# Design review: a nanobody against an Alteromonas carrier domain

Target, a carrier domain-containing protein from Alteromonas (possibly a single domain of it): MSLSHITQFIVEYIEENTSEAAPSIDATTEFATSGILDSFAILNLIITLESEFEIKFSIDELSDESIRTVGPLAKLVHAKRGDS

Starting nanobody (VHH): QVQLVESGGGLVQAGGSLRLSCGASGTDLSKAFNGWYRQASGKQRELVASISKRGRIIYADSVKGRFTISRDNAKNTVYLQMNSLKPEDTAVYYCKALDFYPYYTEKYWGQGTQVTVSS

The predicted pose of the binder on its target:
């Protein structure tokens, strides 16, 4: 499972669940404190990633502020799946 | 009731081509994240190709340049054109649709179609 697929999956999720009309979402997008996703949408993103990519996030990983940005989150998911 | 139905699988010689179709009822594929996945005997299901609601396409490295995903919104159908088939492409191929919502994601799978590539 490639990093680009995981990144696109997260981008698509955000585009479908943001309150903003026609947002520009990419790997640099910070989606939490910006207000792009509310707390329920962020929780569902985590659950969706765990189900889709068959991974489990630890409490320490979820506490990390960096994973509230698309790119770092995608990298974490990719790392938990192991090398391609 | 959402149904995804795959067709077009079969037995083909290495180097050959097949076209898989996934017809949908009960959901609008133009508004979903769509993908083709495959599962070889004894292996985990893997992504082959995906097409987003907005038309963004991704391929697994192992099929890039040989397979093409497309969607016909008028027919509510997603296709996988498979060219230059290899024995390692042998698997059951599944169509998938995802609908994202703020607090849940609905996921639909087809029943699968067998593709067998002989050497």
């Amino acid at each position: 499972m490639s990093l680009s697929h995981i990144t696109q999956f997260i981008v698509e999720y955000i585009e479908e669940n943001t309150s903003e009309a026609a947002p520009s979402i990419d790997a640099t997008t910070e989606f939490a404190t910006s207000g792009i996703l509310d707390s329920f949408a962020i929780l569902n993103l985590i659950i969706t990633l765990e189900s889709e990519f068959e991974i489990k996030f630890s409490i320490d990983e979820l506490s990390d502020e960096s994973i509230r940005t698309v790119g770092p989150l995608a990298k974490l998911v990719h790392a938990k799946r192991g090398d391609s | 009731q959402v149904q995804l139905v795959e067709s077009g699988g079969g037995l083909v010689q290495a180097g050959g081509s097949l076209r898989l179709s996934c017809g949908a009822s009960g959901t609008d594929l133009s508004k979903a994240f769509n993908g083709w996945y495959r599962q070889a005997s004894g292996k985990q299901r893997e992504l082959v190709a995906s097409i987003s609601k907005r038309g963004r396409i991704i391929y697994a490295d192992s099929v890039k340049g040989r397979f093409t995903i497309s969607r016909d919104n008028a027919k509510n159908t997603v296709y996988l054109q498979m060219n230059s088939l290899k024995p390692e492409d042998t698997a059951v191929y599944y169509c998938k649709a995802l609908d994202f919502y703020p607090y849940y994601t609905e996921k639909y799978w087809g029943q699968g179609t067998q593709v067998t590539v002989s050497s």

The site is mostly helical. One target helix presents H5, Q8, F9, E12, Y13, E15 and E16, mixing aromatic rings with acids, and faces the nanobody's CDR1, CDR2 and part of CDR3. CDR3 also reaches a second stretch, from target F40 to E52. Numbering runs sequentially along each chain rather than following an antibody scheme.

All structures and binding effects here are computed, not measured. Substitutions are always in the nanobody, and each mutant is compared with the template, the best design up to that point.

## 1. I58V

I58 in CDR2 rests against target H5 and Q8. With valine, predicted affinity is essentially unchanged, and the template stays. V58 keeps both partners, while binder S50 gains a hydrogen bond to target H5. The extra carbon of isoleucine seems dispensable here.

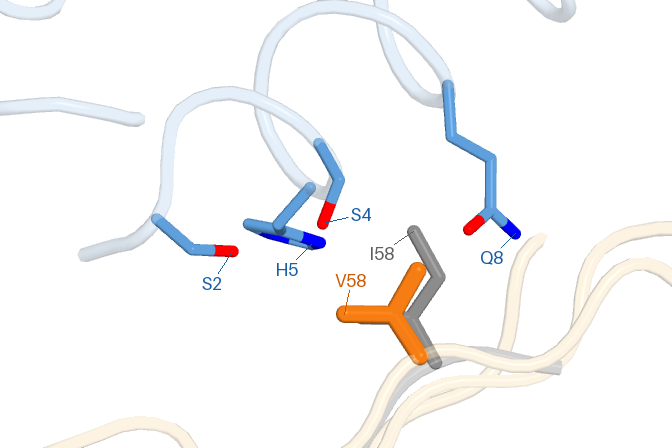
I58V beside target S2, S4, H5 and Q8, with the old side chain gray, the new one orange and target residues blue. Each close-up shows one of several predicted models, with close polar atoms joined by dashes; only those that persist from model to model count as bonds in the text.

## 2. Y101W and T105D

In CDR3, the Y101 backbone hydrogen-bonds to target N44, and T105 both touches and hydrogen-bonds to target T48. Predicted affinity decreases, so neither substitution is kept. The model cannot place this mutant reliably. A bulkier ring or a new charge on an acidic target could each be responsible.

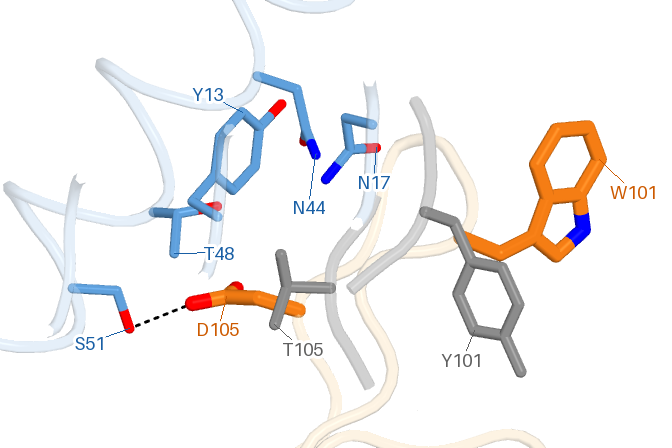
Y101W and T105D with target Y13, N17, N44, T48 and S51.

## 3. K96Y and P102E

K96 in CDR3 forms a salt bridge with target E52, while P102 skims target Y13, N17, F40, A41 and N44. The pair decreases predicted affinity and is dropped. Its binding geometry is uncertain, but tyrosine cannot supply the positive charge, and glutamate adds an acid while removing proline's backbone constraint. Either might matter.

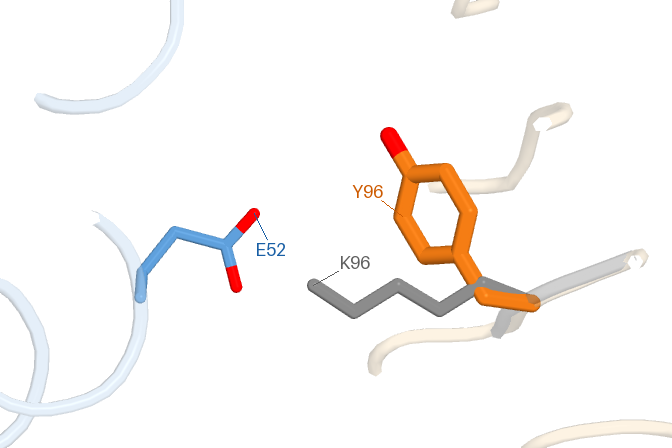
K96Y near target E52, with the mutant laid onto the template's pose.

## 4. F100M

F100 in CDR3 lies against target F9, E12, Y13 and E16. Methionine leaves predicted affinity about level, and F100 stays. M100 touches only the aromatic partners, F9 and Y13, suggesting that nonpolar contact with these rings is the main job of this position.

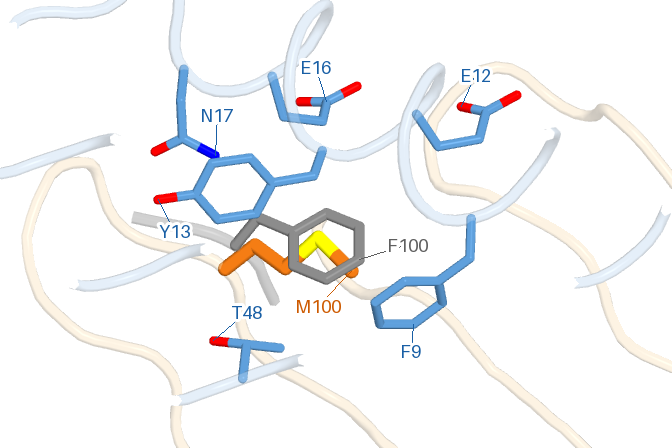
F100M among target F9, E12, Y13, E16, N17 and T48.

## 5. Y103H

Y103 in CDR3 only brushes target F40 and N44. Predicted affinity holds steady with histidine, and the template is unchanged. H103 settles against F40, but binder R56 loses its packing with target Q8, so gain and loss may cancel.

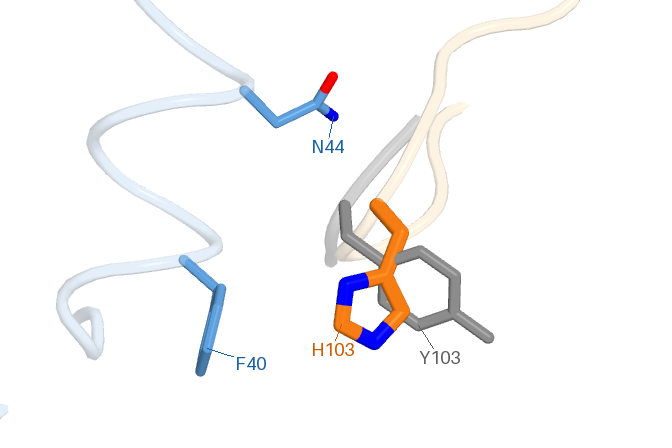
Y103H near target F40 and N44.

## 6. K53S and D99R

K53 in CDR2 lies against target E16 and forms a salt bridge with it; D99 in CDR3 has no lasting target partner. Predicted affinity increases, and this mutant becomes the template.

S53 hydrogen-bonds to target E12 through both backbone and side chain, and also to E16. Binder S52 lets go of E12, while binder Y103 gains contact with target D38 and A41. R99 has no lasting partner either, though replacing an acid with a base may suit the negatively charged target. Neither substitution can be credited alone.

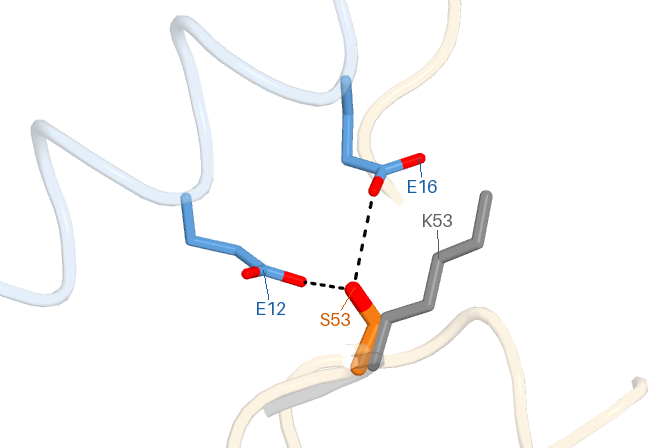
K53S beside target E12 and E16.

## 7. A32V and S52V

A32 in CDR1 grazes target E12, and S52 in CDR2 grazes target Q8 and E12. With both as valine, predicted affinity decreases, and the template stands. V52 now presses against E12 and V32 makes no persistent contact, while binder F33 loses target Q8 and E12. The added bulk may displace that ring.

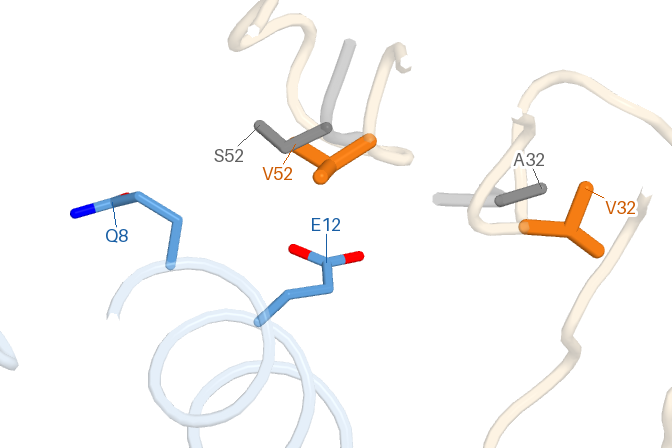
A32V and S52V near target Q8 and E12.

## 8. R54Y and Y101H

R54 in CDR2 lies along target E15 in a salt bridge; Y101 in CDR3 now only skims target N17 and N44. Predicted affinity decreases sharply, and both are discarded. No dependable complex emerges. Losing the charge opposite E15 is a plausible cause, though H101 may contribute.

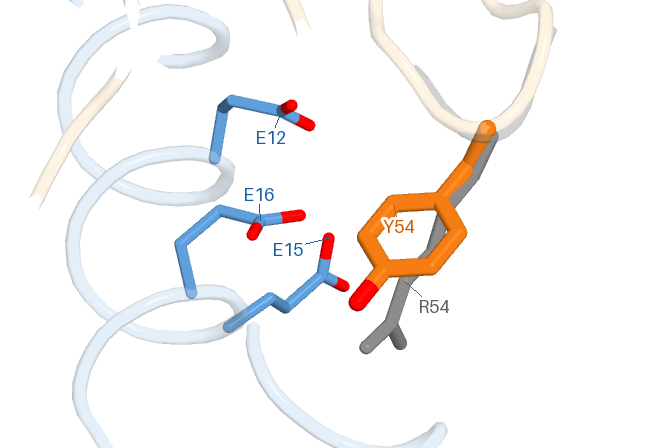
R54Y with target E12, E15 and E16.

## 9. S50K

S50 in CDR2 sits at the edge of contact with target H5. Lysine brings a large decrease in predicted affinity, so serine stays. The pose is uncertain, but a long, charged side chain probably fits poorly so near H5, even on an acidic target.

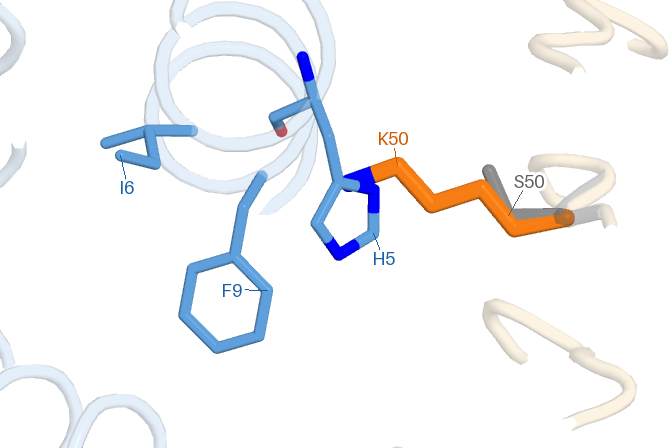
S50K near target H5, I6 and F9, with the mutant laid onto the template's pose.

## 10. R56M

R56 in CDR2 touches target Q8, makes a backbone hydrogen bond to it, and forms a salt bridge with target E15. Predicted affinity decreases with methionine, which is not kept. M56 retains only the packing against Q8, suggesting that a long nonpolar chain cannot replace arginine's polar interactions.

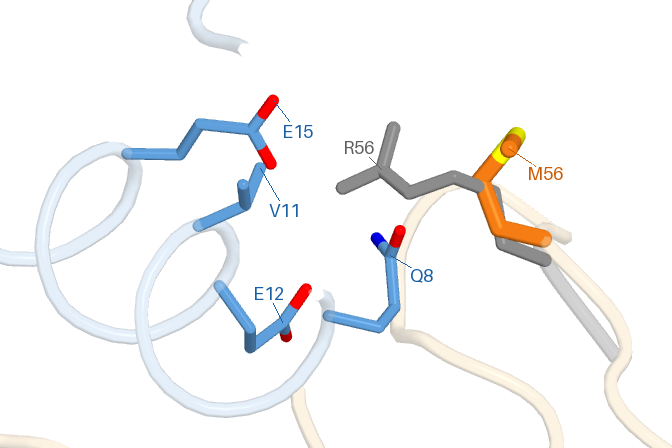
R56M beside target Q8, V11, E12 and E15.

## 11. Y101P and Y104H

Both CDR3 tyrosines are now peripheral: Y101 brushes target N17 and N44, and Y104 brushes N44. Together the substitutions increase predicted affinity and enter the template.

P101 only grazes target E16 and N17, and H104 grazes N44. However, the binder F100 backbone gains a hydrogen bond to target N17, while binder S53 loses its bond to E16. Proline may steady a useful loop shape, but its effect is not separated from that of H104.

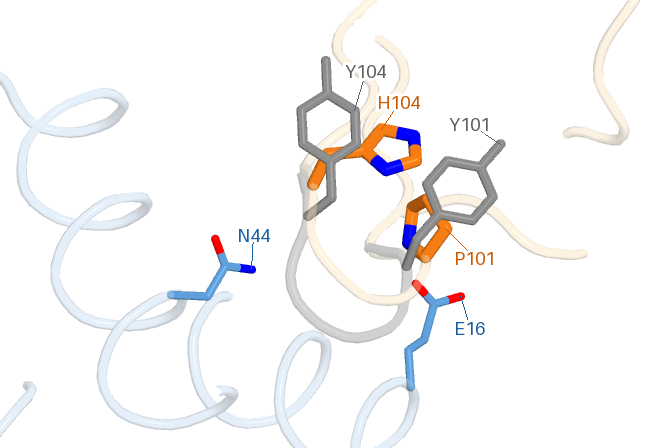
Y101P and Y104H with target E16 and N44.

## 12. F33D

F33 in CDR1 covers target H5, Q8, F9 and E12. Predicted affinity decreases steeply with aspartate, and F33 remains. The model finds no convincing arrangement for the mutant. Removing a broad ring and putting an acid near E12 probably both count against it.

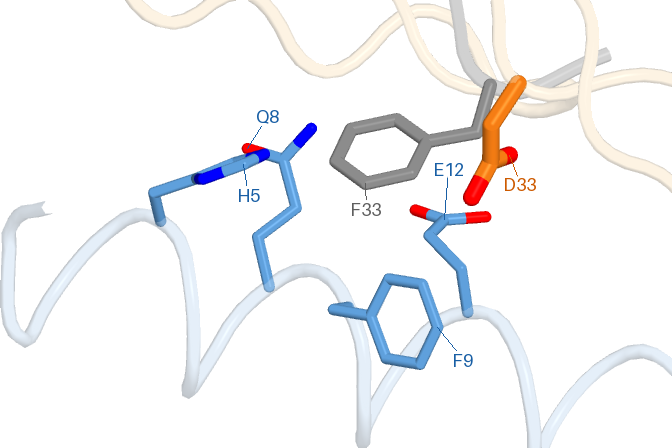
F33D among target H5, Q8, F9 and E12.

## 13. I58V

In the current template, I58 in CDR2 touches target S4 as well as H5 and Q8. This time valine increases predicted affinity and is carried forward. V58 keeps S4 and H5 but releases Q8, which does not itself explain the gain. The contrast with mutant 1 suggests that a substitution's value can depend on the surrounding sequence.

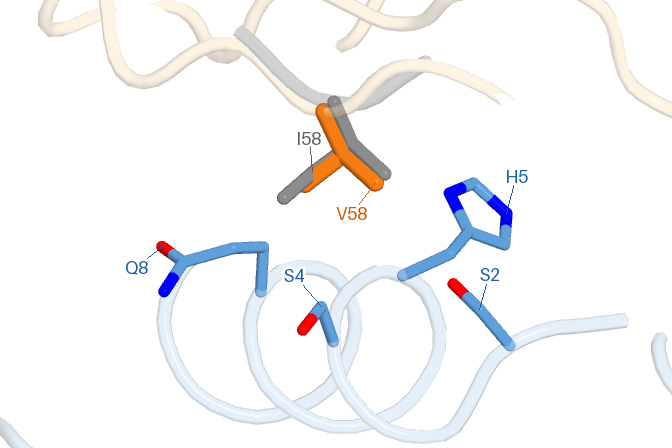
I58V beside target S2, S4, H5 and Q8.

## 14. V58H

V58 rests against target S4 and H5. Histidine decreases predicted affinity, so valine stays. H58 keeps H5 and adds a hydrogen bond to target S2, but loses S4. A compact aliphatic group appears to suit this spot better than a polar ring.

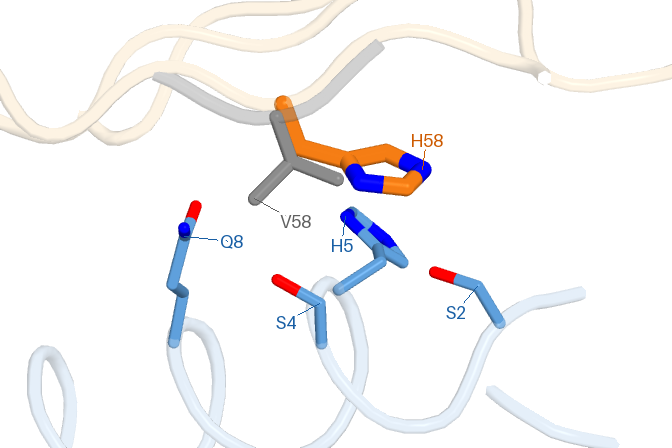
V58H beside target S2, S4, H5 and Q8.

## 15. R54N

Besides its packing and salt bridge with target E15, R54 now hydrogen-bonds to the backbone of target P23. The decrease in predicted affinity is large, and arginine is retained.

N54 makes only a hydrogen bond to E15. Binder R99 gains a salt bridge with target E16, and the binder F100 backbone a hydrogen bond to it, without making up the loss. Arginine's charge and reach probably both matter, consistent with mutant 8.

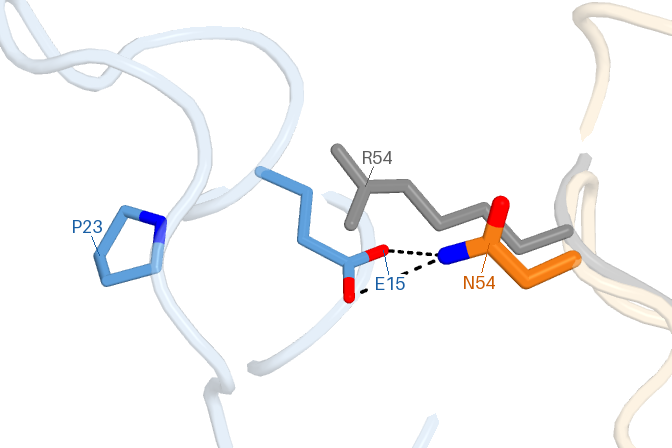
R54N with target E15 and P23.

## 16. K96H and T105Q

In CDR3, K96 pairs with target E52, and T105 touches and hydrogen-bonds to target T48. Predicted affinity decreases markedly, and neither is adopted. H96 has no stable partner, and Q105 merely brushes T48 and E52. Binder R99 and F100 again gain bonds to target E16. Both original anchors on the second stretch are lost together, so their shares cannot be separated.

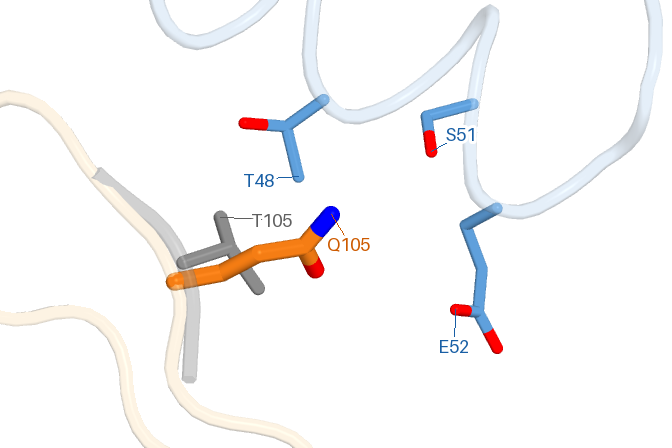
T105Q near target T48, S51 and E52.

## 17. S53K and K96R

S53 in CDR2 hydrogen-bonds to target E12 through backbone and side chain, and K96 in CDR3 forms its salt bridge with target E52. This mutant shows a large decrease in predicted affinity and is set aside.

K53 keeps the backbone bond and regains packing and a salt bridge with target E16. R96 still pairs with E52, and binder K107 gains a hydrogen bond to target S51. These contacts do not explain so large a loss. Serine's side-chain bond to E12 may be valuable, as mutant 6 also suggests, but R96 could be responsible instead.

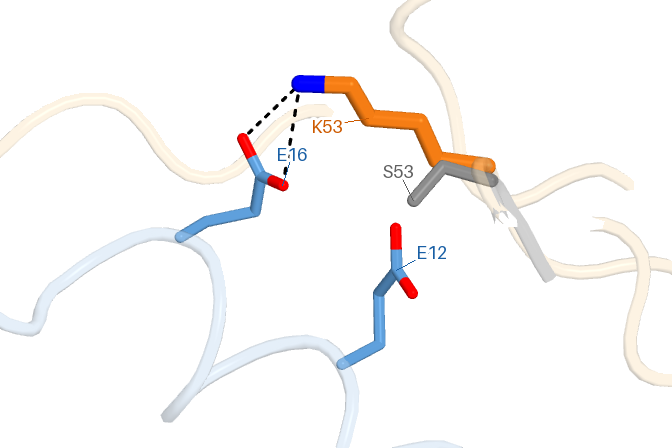
S53K beside target E12 and E16.

## 18. F100Y

F100 in CDR3 now contacts target F9, E12, Y13, E16 and T48, with its backbone bonded to target N17. Predicted affinity decreases sharply with tyrosine, so the template stands. The mutant cannot be placed with confidence. Since methionine is tolerated in mutant 4, the likely problem is fitting a polar hydroxyl into a snug, partly nonpolar space.

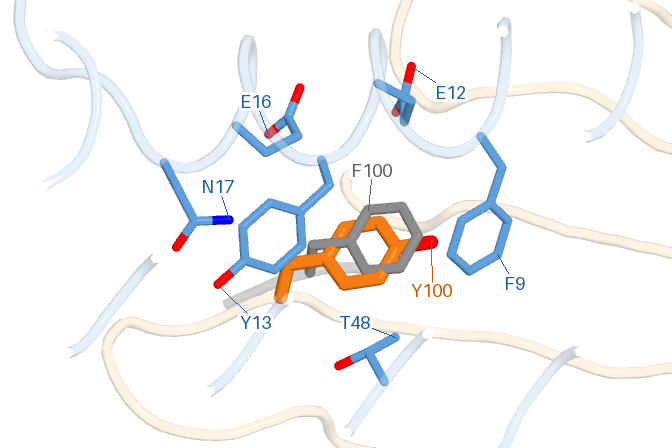
F100Y among target F9, E12, Y13, E16, N17 and T48.

## 19. L98V

L98 in CDR3 leans against target F9. Valine increases predicted affinity and joins the template. V98 keeps that contact, while binder Y103 gains a hydrogen bond to target D38 and packing with A41, and binder K107 bonds to target S51. The shorter side chain may let CDR3 settle more closely onto the second stretch.

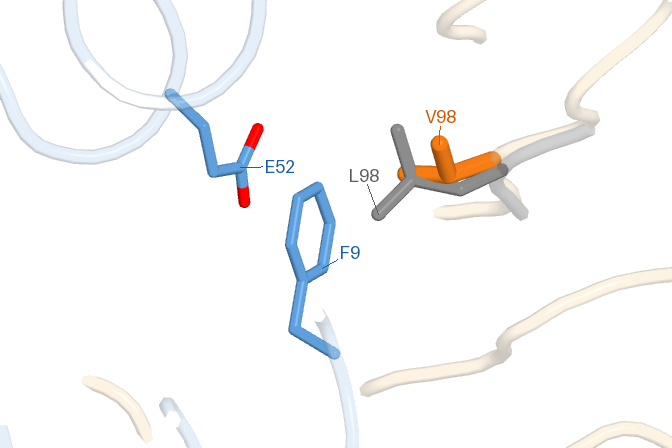
L98V with target F9 and E52.

## The resulting design

Mutant 19 is the best overall, carrying K53S, I58V, L98V, D99R, Y101P and Y104H. Its predicted affinity is far above that of the starting nanobody, and its interface is modelled with confidence.

Final sequence: QVQLVESGGGLVQAGGSLRLSCGASGTDLSKAFNGWYRQASGKQRELVASISSRGRIVYADSVKGRFTISRDNAKNTVYLQMNSLKPEDTAVYYCKAVRFPPYHTEKYWGQGTQVTVSS

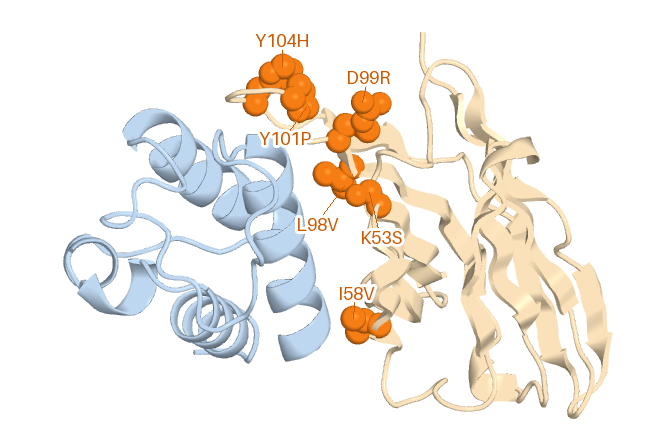
The whole final complex, with the target pale blue, the nanobody pale orange and side chains that differ from the start as orange spheres.

## What this target wants

The predictions favor a nonpolar core around target H5, F9 and Y13. Binder F33 supplies a broad ring, position 100 accepts phenylalanine or methionine, and compact valines suit positions 58 and 98. Small residues look preferable close to this helix, with binder S50 bonding to target H5 and binder S53 to target E12, although S53 is never tested alone.

Around that core, the predictions favor long, positive side chains facing the target's acids: R54 opposite E15, R56 opposite E12 and E15, and K96 opposite E52. On the second stretch, binder Y103 meets target D38, F40 and A41, T105 bonds to target T48, and K107 reaches target S51 and E52. The evidence for K96 and T105 comes only from paired substitutions, as does that for R99, P101 and H104.

The predictions argue against an acid at binder position 33, lysine at 50, histidine at 58, tyrosine at 100, and neutral replacements for R54 or R56. Positive charge appears useful where it has room to reach an acid, but an extra salt bridge or hydrogen bond does not by itself ensure higher predicted affinity.